# Replacements in a nanobody against THEM4

The target is the bacterial acyl-coenzyme A thioesterase THEM4: MTNWADDRYCFACGEKNPIGMHLKFKINNNFIETSYVFPKEFQGYKNFVHGGMISLLLDEVMVNLPWHKIKVPVVSAELKIRLRKPLKVGEKVIARAYIVREKSRSFIIKGEVIKEETNEIIAEGESICIKIDAKQIK

The starting nanobody, numbered sequentially along its chain, is: EVQLVESGGGLVQTGDSLRLSCAASGSDIEDLLTAWFRQAPGKQRELVARVSFDDDITYADFAKVRFTISRDTAKQTVYLQMSSLRPEDTAVYYCAVTYMRQQYWGQGTQVTVSS

All structures and outcomes here are computed predictions, and none has been checked by experiment.

## M100R

The first mutant replaces M100 in the binder's CDR3, which lies against target F31 and Y98, with arginine. It is predicted to bind better than the starting design and becomes the current lead.

R100 touches the same aromatic residues, while binder T98 loses a hydrogen bond to target N119. Arginine's flat, charged tip can interact favorably with aromatic rings, which may explain a gain that the contacts alone do not.

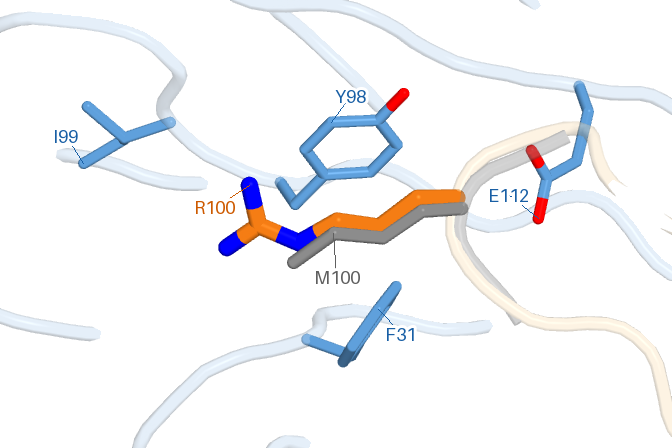
M100R beside target F31 and Y98, with the old side chain in gray, the new one in orange and target residues in blue. The close-ups each come from a single predicted structure, whose polar contacts are dashed; the text follows the consensus of the predictions, so the two can differ.

## D31E

Binder D31, in CDR1, rests against target N30 and F31 and hydrogen bonds to N30 and, through its backbone, to R96. Lengthening it to glutamate has a negative predicted effect, so D31 stays.

E31 makes the same contacts, which leaves the decline unexplained. The longer, more flexible side chain may be costlier to hold in place.

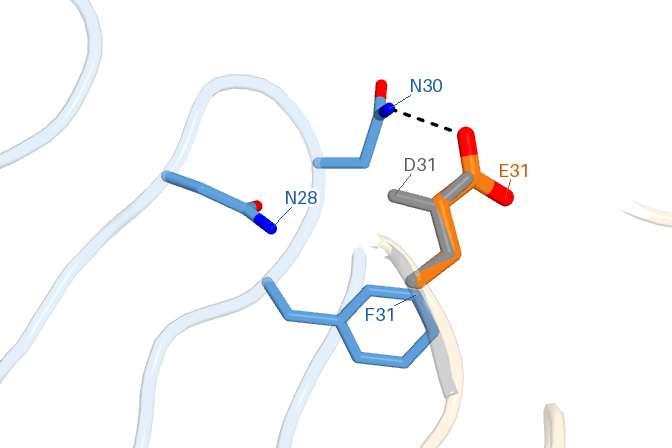
D31E with target N28, N30 and F31.

## S52K

In CDR2, lysine replaces S52, which hydrogen bonds to target E33. By the model, this mutant is far more likely to bind, and it becomes the current lead.

K52 gives up that bond, lies against target I94 and forms a salt bridge with target E116, although the target's positive K92 is close. Binder L47 gains contact with target E117, binder F53 gains a backbone hydrogen bond to target E33, and binder D54 takes over from D56 in packing against target K26. Lysine probably fits because it offers both a nonpolar stem for the isoleucine and a positive tip for the glutamate.

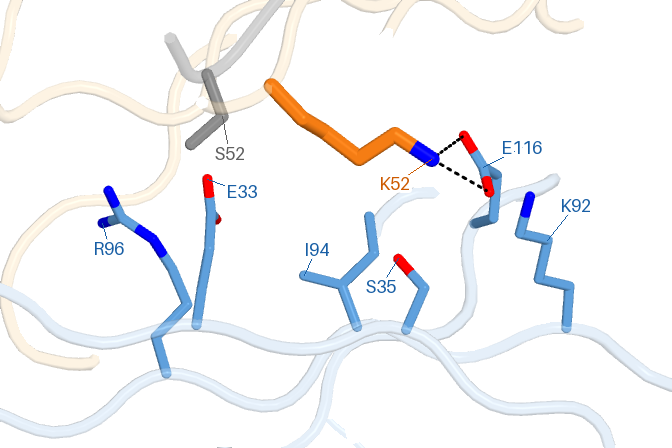
S52K among target E33, K92, I94 and E116.

## R50L

Binder R50, also in CDR2, touches target I94 and E116, forms a salt bridge with E116, and hydrogen bonds to the E116 backbone and to N119. With leucine here, the design is predicted to bind far worse, and the current lead stands.

The mutant cannot be placed reliably on the target, so its contacts are unknown. Leucine's shorter, uncharged side chain cannot supply arginine's polar bonds, a likely cause of the drop.

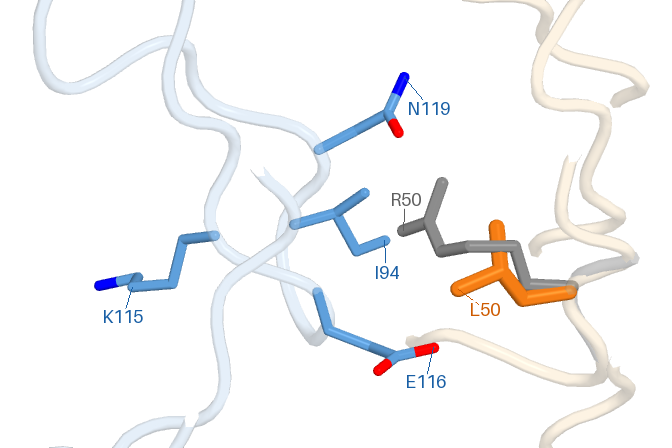
R50L laid onto the earlier design's pose, near target I94, E116 and N119.

## K52I

This replacement puts isoleucine at binder K52, which contacts target I94 and pairs with E116. The predicted effect is strongly negative, and lysine is kept.

No dependable bound structure emerges. Isoleucine is hydrophobic, but its short, branched side chain presumably lacks the reach and charge to engage the target's glutamate.

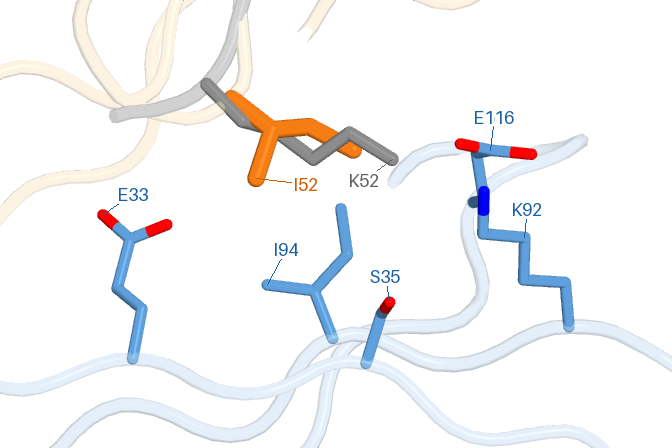
K52I with target K92, I94 and E116.

## T58I

T58 in CDR2 touches target E116 and hydrogen bonds to it. The isoleucine mutant is less likely to bind than the current lead, by the model, and is set aside.

I58 still touches the glutamate but has no hydroxyl to bond with it. Target E116 also loses its contact with binder L47 and its salt bridge with binder R50. Binder K52 gains a hydrogen bond to target S35 and is no longer close to target K92, but this apparently does not offset the weaker network around E116.

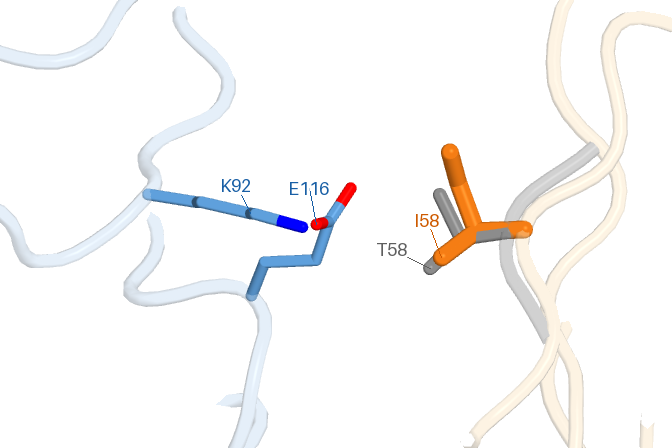
T58I next to target K92 and E116.

## K52Y

Here tyrosine takes the place of binder K52, the partner of target I94 and E116. The mutant is predicted to bind worse, so K52 remains.

Y52 keeps the I94 contact and makes a hydrogen bond to E116 in place of the salt bridge. Binder R50 also loses its salt bridge, and the contacts that binder L47 and F53 gained with lysine disappear. New links form from binder D54 to target K26 and from binder T98 to target R96. A neutral hydroxyl seems to serve the acidic site less well than a positive charge, though better than isoleucine's hydrocarbon.

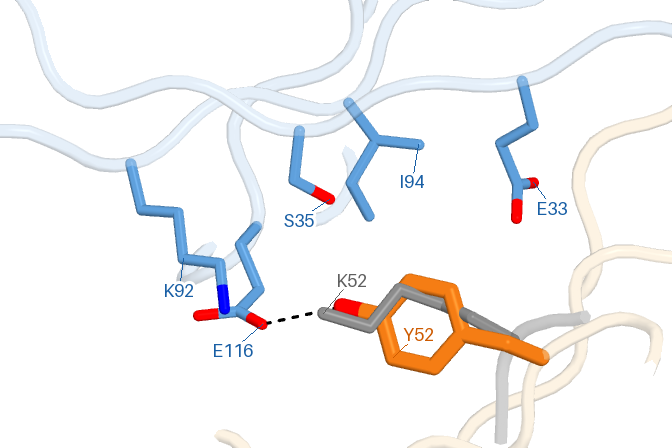
K52Y among target E33, I94 and E116.

## A96N

Binder A96, at the base of CDR3, only grazes target N119. Replacing it with asparagine has a large negative predicted effect, and the current lead is unchanged.

Binder N96 and Q103 each gain a hydrogen bond to target N119. However, binder F37 loses contact with target E117, binder Q103 leaves target I121, and the salt bridge from binder R50 breaks. The larger side chain probably disturbs its neighbors at a cost the new bonds cannot repay.

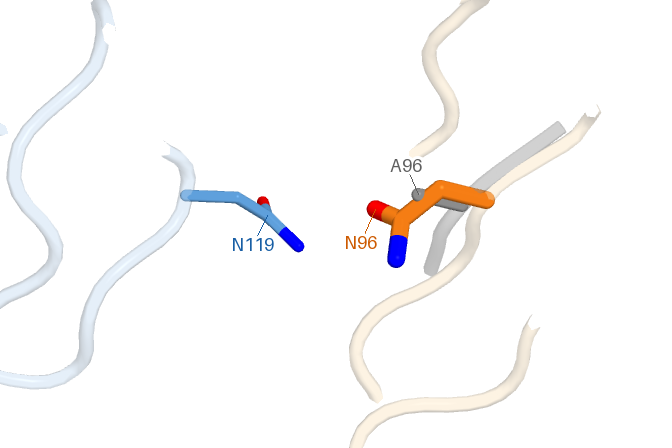
A96N beside target N119.

## R50E

Glutamate replaces binder R50, which engages target I94, E116 and N119. By the model, the mutant is much less likely to bind, and arginine is retained.

Its position on the target is too uncertain for contacts to be read. A negative charge here would be expected to repel target E116.

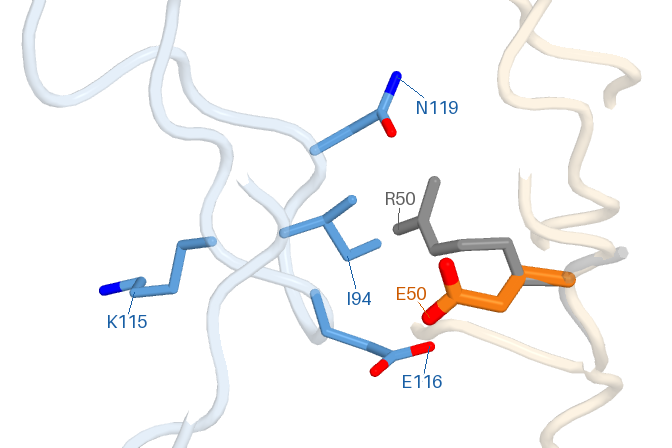
R50E superimposed on the earlier design's pose, with target I94, E116 and N119.

## F53L

F53 in CDR2 sits against target K26, I27, N28, F31 and E33, with a backbone hydrogen bond to E33. The leucine mutant is predicted to bind better and is carried forward as the current lead.

L53 keeps all of these contacts and adds target I32, while binder R101 loses a backbone hydrogen bond to target E112. A branched aliphatic side chain may settle into this patch more closely than a flat ring.

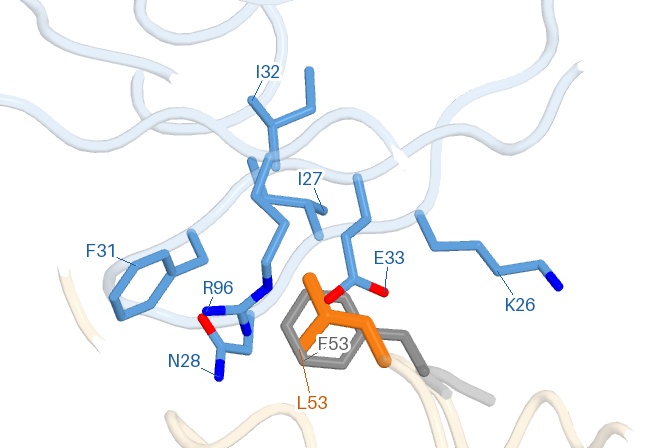
F53L amid target K26, I27, N28, F31, I32 and E33.

## D54L

The neighboring binder residue, D54, touches target K26. With leucine in its place, the design is predicted to bind about as well as before, and the current lead keeps D54.

L54 also touches K26, suggesting that this contact does not need an acid. Binder K52 loses its salt bridge to target E116 with no evident net cost, so that bridge is probably only part of lysine's value.

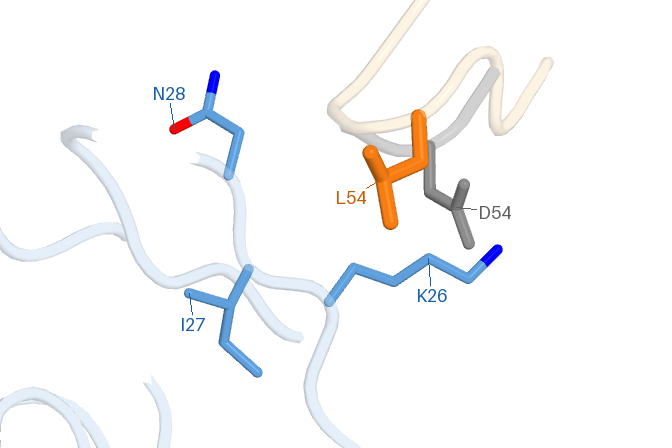
D54L near target K26, I27 and N28.

## R50K

This mutant has lysine in place of binder R50, which contacts target I94, E116 and N119. It is predicted to bind far worse than the current lead and is not adopted.

K50 still touches E116 and keeps the hydrogen bonds to its backbone and to N119, but lacks the salt bridge and the I94 contact. Binder L47 and L53 also lose touch with target E116 and N28, respectively. Together with the leucine and glutamate mutants, this suggests that the site needs arginine's length and broad tip as well as its charge.

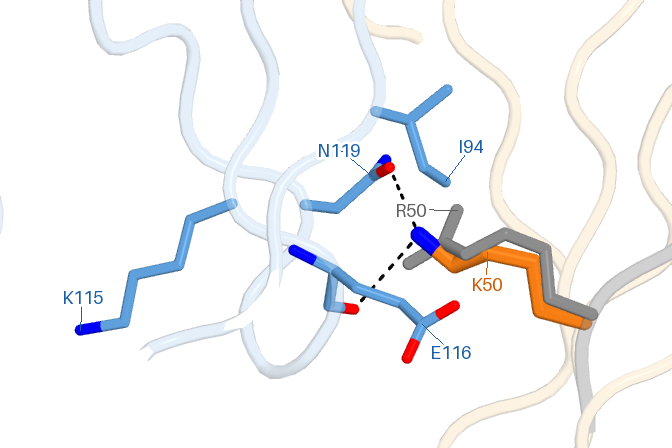
R50K with target I94, E116 and N119.

## L53S

Serine replaces binder L53, which covers target K26 to N28 and F31 to E33. The predicted effect is negative, so leucine stays.

S53 merely brushes target N28. Binder E30 and D31 pick up contacts with target N29, but binder D31 loses a hydrogen bond to target N28, and binder R100 leaves target F31. Serine is probably too small and polar for a patch that both leucine and phenylalanine cover.

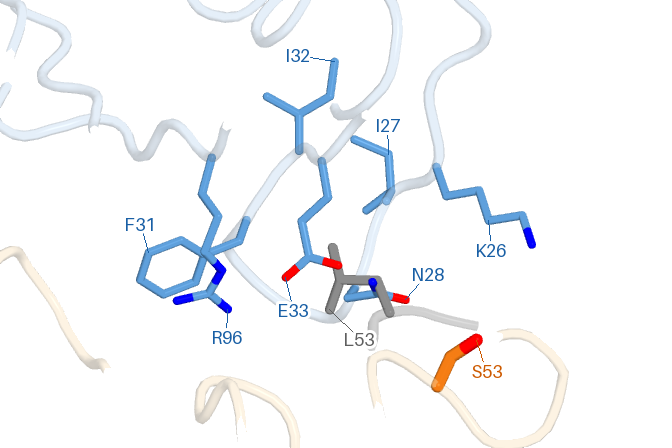
L53S among target K26, N28, F31 and E33.

## R100N

Binder R100, lying against target F31 and Y98, becomes asparagine. The model rates this mutant less likely to bind, and R100 is kept.

N100 touches only Y98. Methionine and arginine reach both aromatic residues, so length probably matters, although it does not explain arginine's advantage over methionine.

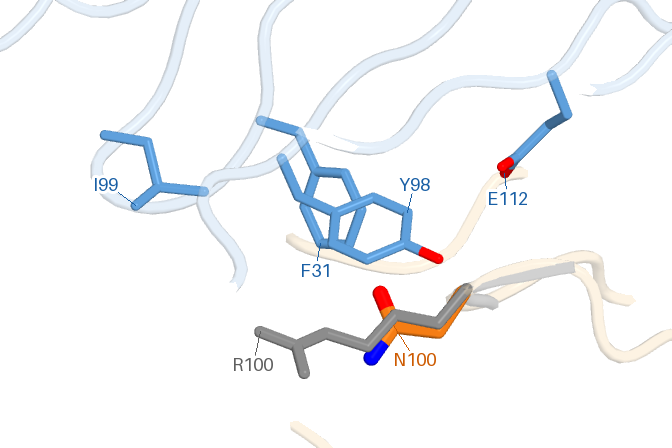
R100N beside target F31 and Y98.

## D31N

In the current lead, binder D31 hydrogen bonds to target N28 and N30, touches F31, and bonds through its backbone to R96. The predicted effect of asparagine here is neutral, and the replacement is not carried forward.

N31 preserves every contact. Since glutamate keeps the charge yet fares worse, size appears to matter more than charge at this position.

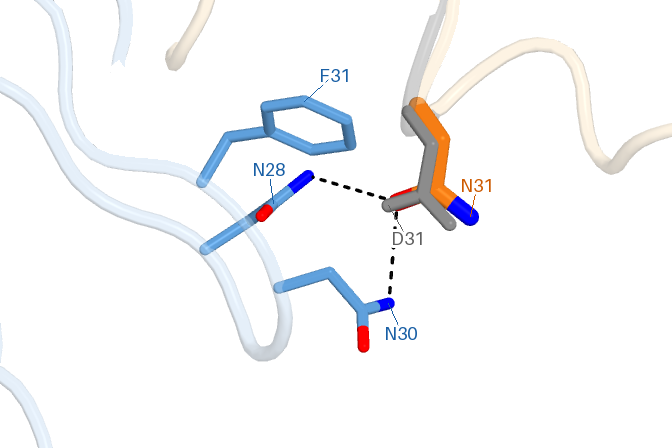
D31N with target N28, N30 and F31.

## S52K+F53L+M100R

The best design overall combines S52K+F53L+M100R. It is predicted to bind far better than the starting nanobody, and its interface is modelled with confidence.

Its sequence is: EVQLVESGGGLVQTGDSLRLSCAASGSDIEDLLTAWFRQAPGKQRELVARVKLDDDITYADFAKVRFTISRDTAKQTVYLQMSSLRPEDTAVYYCAVTYRRQQYWGQGTQVTVSS

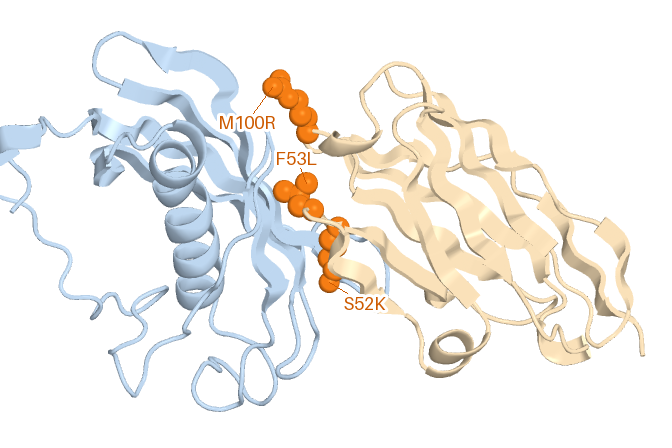
The whole final complex, with the target in pale blue, the binder in pale orange and the S52K+F53L+M100R side chains as orange spheres.

## What THEM4 wants from a binder

The predictions favor long, positive CDR2 side chains facing target I94 and E116. Arginine suits binder position 50, where it also reaches target N119, and lysine suits position 52. Threonine at position 58 supports them with a hydrogen bond to the same glutamate.

Around target F31, the predictions favor a good fit in size and shape. Binder position 53 prefers a sizeable hydrophobic residue, with leucine ahead of phenylalanine. Position 100 does best with arginine, which spans target F31 and Y98, and position 31 takes a short polar residue, either aspartate or asparagine. Position 54 accepts aspartate or leucine about equally.

The predictions argue against replacing binder R50, even with lysine, and against removing the charge at 52 or the hydroxyl at 58. They also disfavor short polar residues at 53 and 100, a longer acid at 31, and asparagine in place of the small A96, where new hydrogen bonds come at the expense of neighboring contacts.